The target is a DUF4143 domain-containing protein from Bacillota, or possibly one domain of it.

Target sequence: MIQALSEDPVIESLNIRERTVLKRWILSEIQGRMLEDIVLLETMMRWPGPGKEVFVLQFALGEFDMVIFDPEKLECEVFEIKHSQVRTREQARHLLDPENRRKTEFRYGPITRKTVLYRGETCEEDGIRYQNVEEYLMQAG

Starting nanobody, numbered sequentially along the chain: EVQLVESGGGLVQAGESLRLSCAASGSSFGFDVMGWYRQPPGKQREGVAAINSDGGTFYAESVKGRFAISKANAKNTVYLQMNSLRPEDTAVYYCKVWRGIRSYWGQGTQVTVSS

Here is the predicted structure of the unmutated complex.
């Protein structure tokens, strides 16, 4: 991704300041994807029980960053993973979408937990658990 | 504070039916999901059936076609009709309900199916 962007003609036309801002944005995006990957890997290692699946679920308009499907328990948990230390309503938009719920439940059973993993304080609002991602990674499952 | 009381368990012979009930108290609001779980002897607890707030129902493959989940919203009560019972259905059955981020377990009721 970084190398593909560095070959872009628009990037070549940017001044030094503009290139610096773009590089910071690219690094932040890479760090965000690394966080998602780390959370997925840790979750898979924590819950490697038979039949449990951990994956990204994509829709036409967006995605759940992580789904934990446990057919033995007949339940699924859905997650968004964010870099921000600040809680916003937009972070949970896909978790609260009735169409995303319907599509997910049709395939994976009832959604029993909705979580935004982020870098801020753990709290709860509107049926959503906002959980500090470091606390998540450190907790015993 | 939500409290759950299961009833309807007991000893039956294979092929017979039982109906489990779980009444929730301590809340005037409904639940997002209500469900039944069971723990067979020497095994981990497993999901049996669930019903969501829209009335959508979900079943484990092992009970599909034999068990039926339903609810009475006015009574905050969930039911499990268990037909054509088999010895492998022997377990402690638990109800569980979800509201928001909170979930609540019942104490369990024993179901024993003799051959």
């Amino acid at each position: 991704m970084i190398q593909a962007l560095s070959e872009d003609p628009v990037i070549e036309s940017l001044n030094i300041r503009e290139r610096t801002v773009l590089k910071r944005w690219i690094l932040s995006e890479i760090q965000g994807r690394m966080l998602e990957d780390i959370v997925l890997l840790e979750t898979m290692m924590r819950w490697p029980g038979p039949g449990k699946e951990v994956f990204v679920l994509q829709f036409a308009l967006g995605e759940f960053d992580m789904v934990i499907f446990d057919p033995e328990k007949l339940e699924c948990e859905v997650f968004e993973i964010k870099h921000s230390q600040v809680r916003t309503r937009e972070q949970a938009r896909h978790l609260l979408d009735p169409e995303n719920r319907r599509k997910t439940e049709f395939r994976y059973g009832p959604i029993t937990r909705k979580t935004v993993l982020y870098r801020g304080e753990t709290c709860e609002e509107d049926g959503i658990r906002y959980q500090n991602v470091e606390e998540y990674l450190m907790q015993a499952g | 504070e939500v409290q759950l009381v299961e009833s309807g368990g007991g000893l039956v012979q294979a092929g017979e039916s039982l109906r489990l009930s779980c009444a929730a108290s301590g809340s005037s609001f409904g639940f997002d999901v209500m469900g039944w779980y069971r723990q067979p002897p020497g095994k981990q607890r497993e999901g049996v059936a669930a019903i969501n707030s829209d009335g959508g129902t979900f079943y484990a493959e092992s009970v599909k076609g034999r068990f039926a989940i339903s609810k009475a919203n006015a009574k905050n009560t969930v039911y499990l009709q268990m037909n054509s019972l088999r010895p492998e259905d022997t377990a402690v059955y638990y109800c569980k309900v979800w509201r928001g981020i909170r979930s609540y377990w019942g104490q369990g009721t024993q179901v024993t199916v003799s051959s």

All structures and binding effects here are predictions from modelled interfaces, not measurements.

How would binding shift if the nanobody took on Val33Trp + Trp98Gln + Ile101Asn? In the starting design, the first template, Val33 of CDR1 rests on target Pro110. In CDR3, Trp98 lies against target Thr112, and Ile101 against target Glu124 and Arg129.

It would probably weaken greatly, and no reliable bound arrangement emerges. Polar amides replace nonpolar surface in CDR3 while a large ring crowds the place of a small valine, and any of these could be responsible.

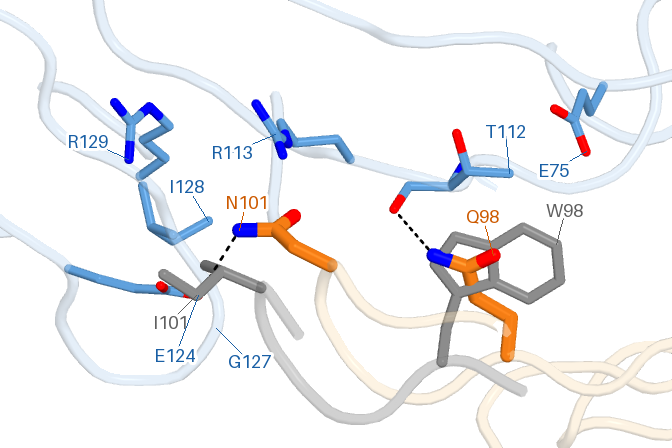
Ile101Asn and Trp98Gln near target Thr112, Glu124 and Arg129, with old side chains gray, new ones orange and target residues blue. In every panel, a dashed line is a polar contact in that particular model; a bond that most other predictions lack is treated as absent in the text.

Could you say whether Tyr59Arg + Ile101Lys + Arg102Lys is likely to hurt the interaction? The binder's Tyr59, in CDR2, only grazes target Leu74. Its Ile101 meets target Glu124 and Arg129, and its Arg102 forms a salt bridge with that glutamate.

Yes, it likely hurts badly, leaving the complex uncertain. Lysine preserves the charge at 102, but at 101 it may bring an unwelcome positive charge close to target Arg129.

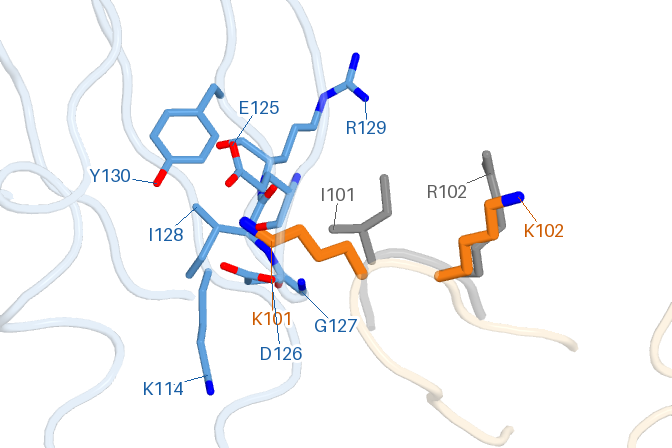
Ile101Lys and Arg102Lys beside target Asp126, Gly127 and Arg129.

Does Phe58Lys + Trp98Leu + Ile101Phe gain or lose affinity compared with the template? Phe58, in CDR2, covers target Leu74, Glu105, Gly109 and Pro110, while Trp98 and Ile101 make their CDR3 contacts with target Thr112, Glu124 and Arg129.

It is predicted to lose a great deal, with no dependable placement on the target. Lysine probably substitutes poorly for a flat ring on that largely uncharged patch, though both CDR3 mutations also change the shape of the binding surface.

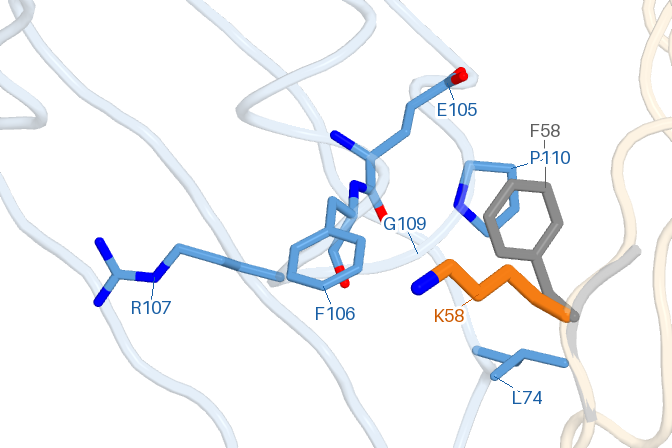
Phe58Lys among target Leu74, Glu105, Gly109 and Pro110.

Does the Asp32Trp + Trp98Pro candidate hold onto the target as well as before? Asp32, in CDR1, has no lasting partner, whereas Trp98 leans on target Thr112.

No, its predicted hold is far poorer, and its position is unresolved. Proline removes the large ring and constrains the CDR3 backbone, a plausible cause, although the tryptophan at 32 cannot be judged separately.

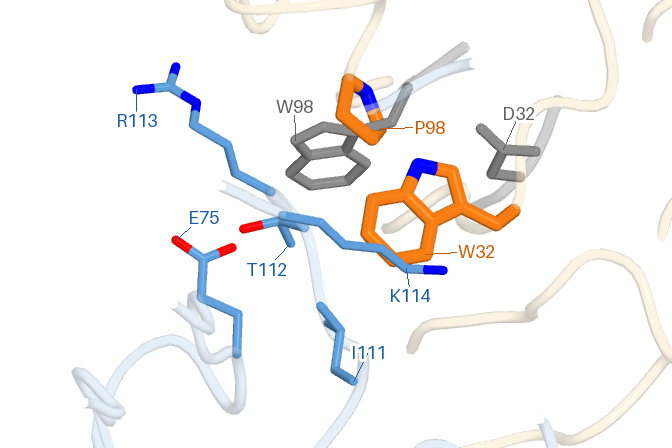
Trp98Pro and Asp32Trp near target Ile111, Thr112 and Lys114.

Is Asp54Glu + Arg99Tyr worth making? Asp54, in CDR2, forms a salt bridge with Arg101 on a target helix. The binder's Arg99, in CDR3, makes no steady contact.

Probably not, since binding is predicted to fall sharply and no convincing complex forms. The contacts do not explain this: glutamate keeps the negative charge, and the arginine had no partner to lose.

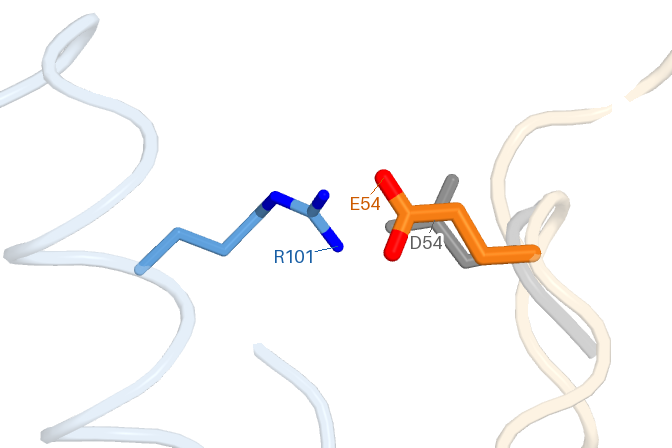
Asp54Glu beside target Arg101.

What would Arg99Tyr + Arg102Ser do to binding? Of these two CDR3 arginines, only Arg102 has a steady partner, target Glu124.

Binding would likely become much weaker, with no clear docking position. Serine cannot keep the salt bridge, and CDR3 loses two positive charges at once, but whether either fact explains the result is uncertain.

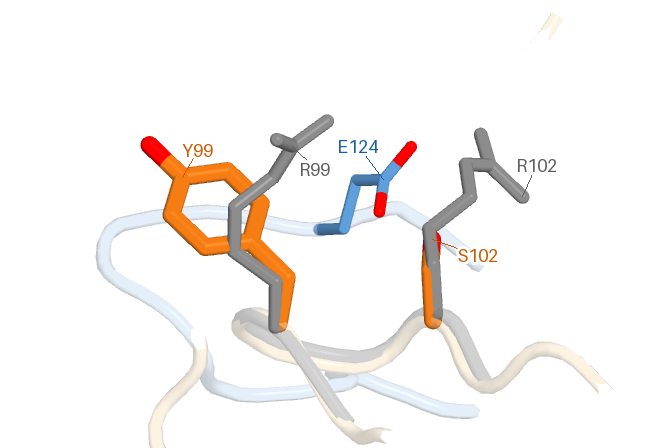
Arg102Ser and Arg99Tyr with target Glu124.

Can you tell whether Trp98Met + Ile101Asn + Arg102Phe would harm the interaction? These CDR3 positions supply the contact with target Thr112, the packing against target Glu124 and Arg129, and the salt bridge to Glu124, respectively.

Yes, severe harm is predicted, and the nanobody is no longer placed with confidence. Altering all these contact residues together may leave CDR3 with too little that matches the target.

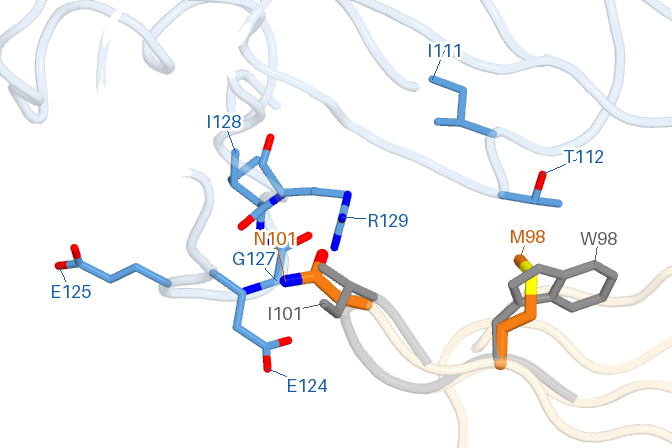
Ile101Asn and Trp98Met near target Thr112, Glu124 and Arg129.

Is affinity gained or lost with Phe58Ala + Tyr59Asp? Phe58 spans target Leu74, Glu105 and the Gly109–Pro110 loop, and its neighbor Tyr59 just brushes Leu74.

A large loss is expected, with no trustworthy bound model. Alanine's methyl group cannot cover the area of a phenyl ring, which makes position 58 the likelier culprit, though the new charge at 59 may contribute.

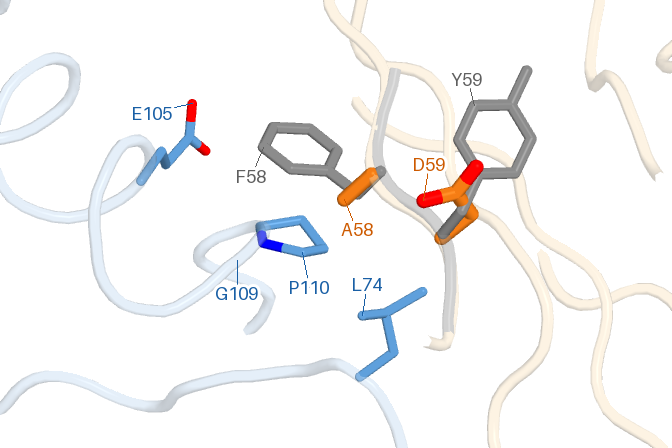
Phe58Ala and Tyr59Asp facing target Leu74, Glu105, Gly109 and Pro110.

Does the nanobody grip as well with Phe58Val + Tyr59Arg + Gly100Arg? Phe58 and Tyr59 face the patch around target Leu74, and Gly100 of CDR3 lightly touches target Gly127.

No, the modelled grip is much worse and the orientation unclear. Valine is hydrophobic but may be too short to replace the ring. Arginine at 100 also adds bulk and restricts a flexible point in the loop.

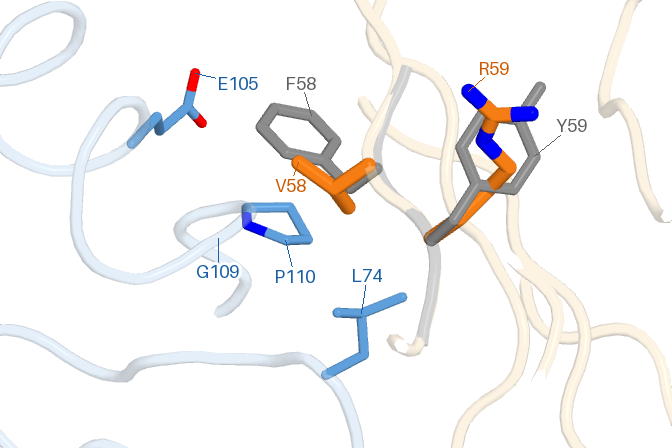
Phe58Val and Tyr59Arg near target Leu74, Glu105, Gly109 and Pro110.

Would Asp54Glu + Arg102Ser be worthwhile? Both of the binder's original residues form salt bridges, Asp54 with target Arg101 and Arg102 with target Glu124.

Probably, yes. A gain in binding is predicted, and this candidate becomes the template. Glu54 now pairs with the target's Arg102, while the binder's Ser102 has no steady contact. Glutamate's extra reach may suit the target's adjacent arginines, and the bridge to Glu124 appears dispensable. Neither mutation can take the credit alone, and the contacts do not reveal why each fared so badly alongside Arg99Tyr.

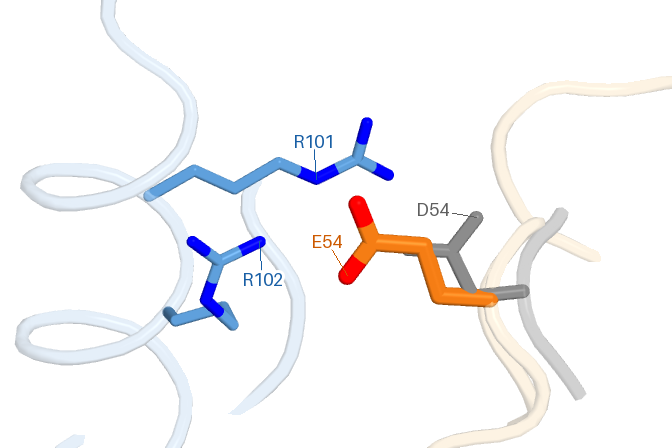
Asp54Glu with target Arg101 and Arg102.

How would binding respond to Val33Ile + Asn52Asp? The binder's Val33 sits against target Pro110, and Asn52, in CDR2, makes a hydrogen bond to target Glu105.

It would probably drop steeply, leaving no credible complex. Asparagine can donate a hydrogen bond to glutamate, whereas aspartate normally cannot and would repel it. That is a likely reason, though the larger isoleucine may matter too.

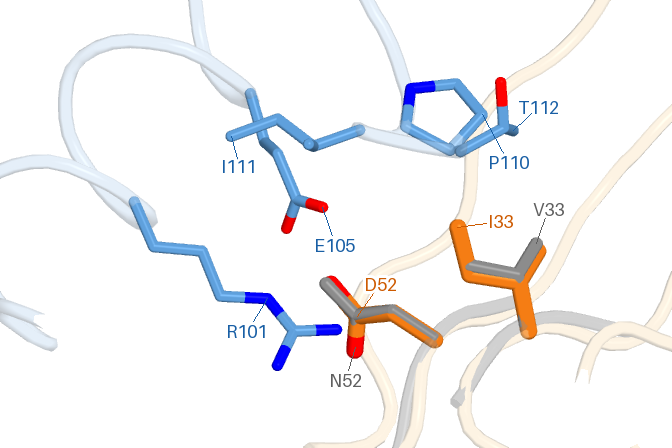
Val33Ile and Asn52Asp near target Arg101, Glu105 and Pro110.

Could you say whether Asp32Trp + Trp98Pro + Arg99Tyr is likely to hurt? In the current template, Asp32 makes a backbone hydrogen bond to target Arg101, Trp98 still meets target Thr112, and Arg99 remains without a partner.

Yes, it is expected to hurt considerably, and the binding geometry stays undefined. As in the earlier candidate with proline at 98, the missing ring and altered backbone are suspects, but neither is tested alone.

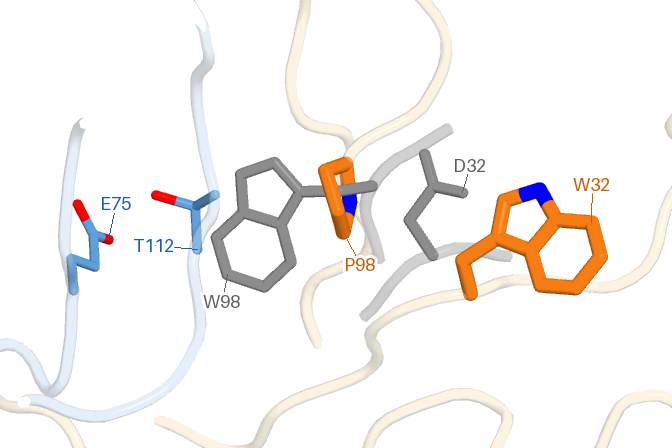
Asp32Trp and Trp98Pro near target Glu75 and Thr112.

Does Asp32Trp + Arg99Tyr + Ser103Asp raise or lower affinity relative to the template? Asp32 has its backbone hydrogen bond to target Arg101, while Arg99 and Ser103 of CDR3 have no steady contacts.

It raises predicted affinity, and all three mutations pass into the new template. Trp32 lies against target Arg101, Thr112 and Lys114 and hydrogen-bonds to the backbone of Ile111. Asp103 forms a salt bridge with target Arg113, and Tyr99 finds no regular partner. In CDR2, Asn52 and Ser53 pick up contacts with target Arg101, while Glu54 loses its bridge to target Arg102.

Tryptophan's broad ring can lie along the long arms of arginine and lysine, so added packing and a new charge pair plausibly account for the gain. The previous candidate also carried Trp32 and Tyr99, which suggests that keeping Trp98, adding Asp103, or both make the difference.

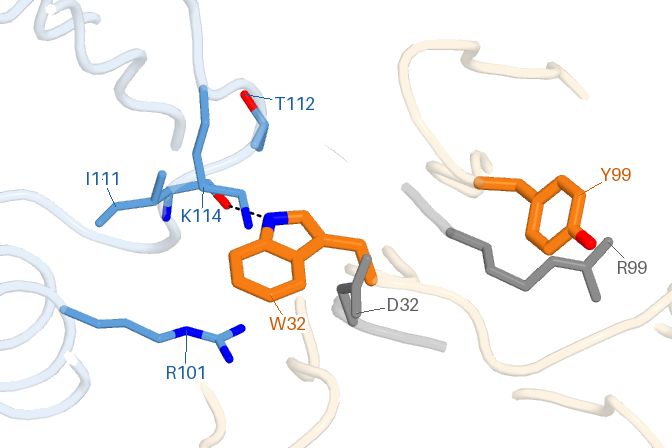
Asp32Trp and Arg99Tyr with target Arg101, Ile111, Thr112 and Lys114.

Does Val33Ile + Gly56Ser + Phe58Arg hold the target as well as the template does? Val33 now only skims target Pro110, Ile111 and Thr112. Gly56, in CDR2, has no steady contact, and Phe58 still covers target Leu74, Glu105, Gly109 and Pro110.

No, it is predicted to hold far less well, without a settled bound position. Arginine could in principle pair with target Glu105, but like lysine it may be a poor replacement for the ring's packing. The other two mutations could share the blame.

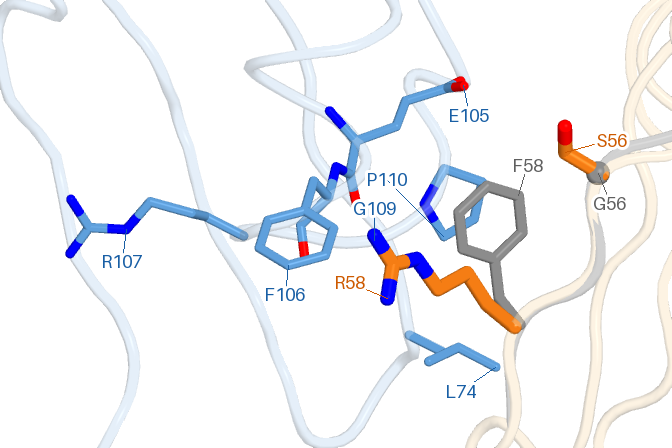
Phe58Arg and Gly56Ser near target Leu74, Glu105, Gly109 and Pro110.

Is there anything to gain from Trp32Asp + Phe58Tyr + Trp98His? Trp32 engages target Arg101, Ile111, Thr112 and Lys114, Phe58 occupies the patch between target Leu74 and Pro110, and Trp98 touches target Thr112.

Probably not, as a large fall in binding is predicted and no reliable interface appears. Returning to aspartate gives up the tryptophan's packing at 32, and the two aromatic substitutions may add to the cost.

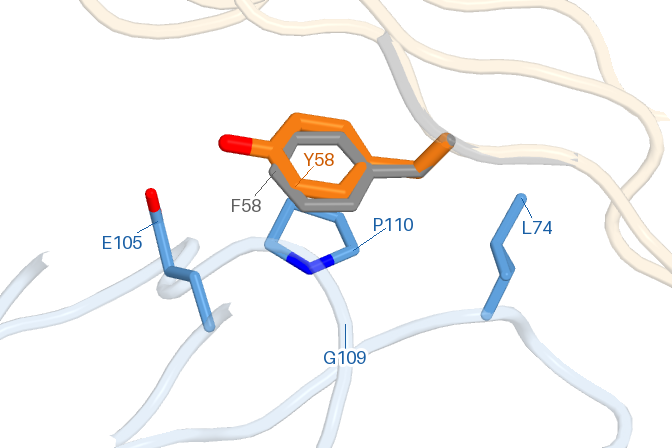
Phe58Tyr beside target Leu74, Glu105, Gly109 and Pro110.

How would Val33Tyr + Gly100Thr shift binding? Both binder residues make only glancing contact, Val33 with the target loop from Pro110 to Thr112 and Gly100 with target Gly127.

It would likely weaken markedly, with the nanobody's placement left in doubt. Light contact need not mean spare room: tyrosine may crowd the loop, and branched threonine may disfavor a bend that glycine allows.

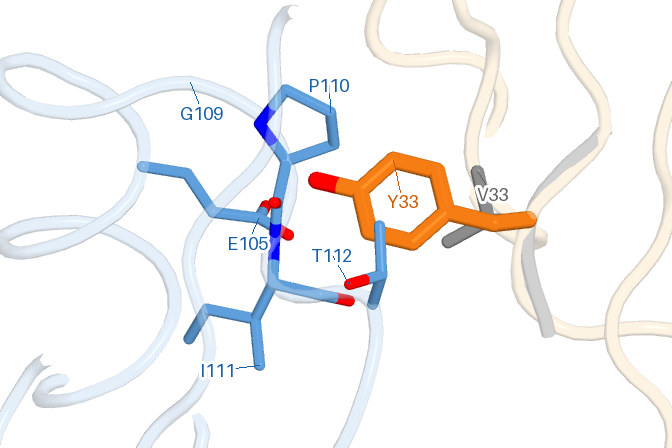
Val33Tyr near target Glu105, Pro110, Ile111 and Thr112.

Can you tell whether Trp32Asp + Phe58Tyr would damage the interaction? Trp32 sits among target Arg101, Ile111, Thr112 and Lys114, and Phe58 rests on target Leu74, Glu105, Gly109 and Pro110.

Yes, heavy damage is predicted, again without a well-defined complex, so the earlier loss does not require Trp98His. Removing Trp32 is a plausible cause. Because earlier templates are modelled as bound with Asp32, however, tyrosine's extra hydroxyl may also fit poorly.

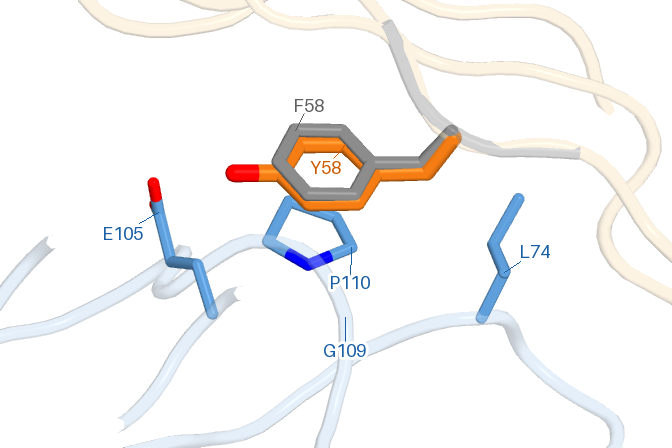
Phe58Tyr against target Leu74, Glu105, Gly109 and Pro110.

Does Ala50Ile + Ile101Glu gain or lose affinity? Ala50, in CDR2, nestles against target Pro110, and the binder's Ile101 lies across target Glu124, Gly127 and Arg129.

It is expected to lose much of its affinity, and no convincing arrangement is found. Isoleucine may be too bulky beside the proline. Glutamate at 101 could attract target Arg129, but it also approaches Glu124 and sacrifices nonpolar packing.

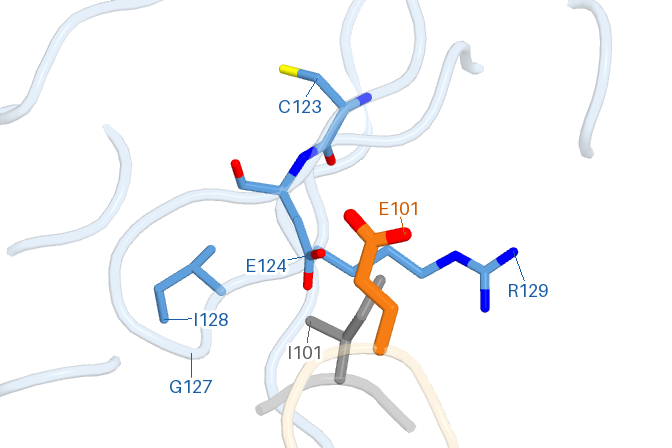
Ile101Glu near target Glu124, Gly127 and Arg129.

The best design overall carries Asp32Trp + Asp54Glu + Arg99Tyr + Arg102Ser + Ser103Asp. It is predicted to bind far better than the starting nanobody, with moderate confidence in the modelled interface.

Final sequence: EVQLVESGGGLVQAGESLRLSCAASGSSFGFWVMGWYRQPPGKQREGVAAINSEGGTFYAESVKGRFAISKANAKNTVYLQMNSLRPEDTAVYYCKVWYGISDYWGQGTQVTVSS

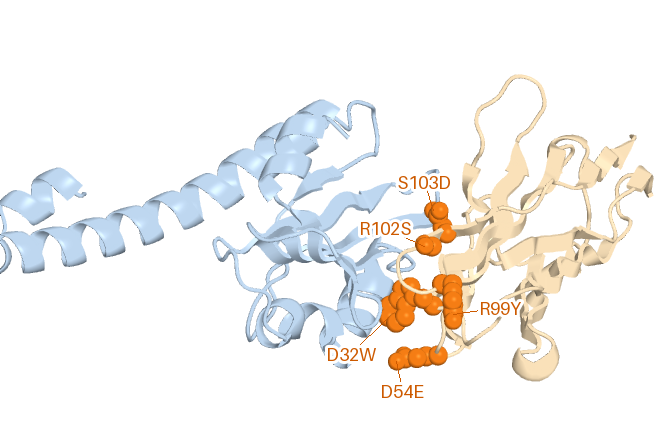
The whole final complex, with the target pale blue, the binder pale orange and the side chains that differ from the start as orange spheres.

For this target, the predictions favor large rings around the loop from Gly109 to Thr112. These are the binder's Phe58 over target Leu74 and Pro110, Trp98 on target Thr112, and Trp32 between target Arg101 and Lys114. They also favor small side chains at binder positions 33 and 50, glycine at 100, and nonpolar Ile101 across target Glu124 and Arg129.

Around this packing, the favored polar groups are a hydrogen-bond donor at 52 for target Glu105, Ser53 and an acidic residue at 54 for target Arg101, which Glu54 pairs with in the final model, and an acidic residue at 103 for target Arg113. The framework contributes too, though it is never varied: Tyr37, Arg45 and Gly47 make hydrogen bonds to target Glu72, Lys73 and Glu75. Binder positions 99 and 102 need no steady contact.

The predictions argue against replacing Phe58, Trp98 or Ile101, removing Trp32, enlarging 33, 50 or 100, and placing a negative charge at 52. Since every candidate combines mutations, these preferences are inferences from combinations, and the same mutation can fare very differently in different company.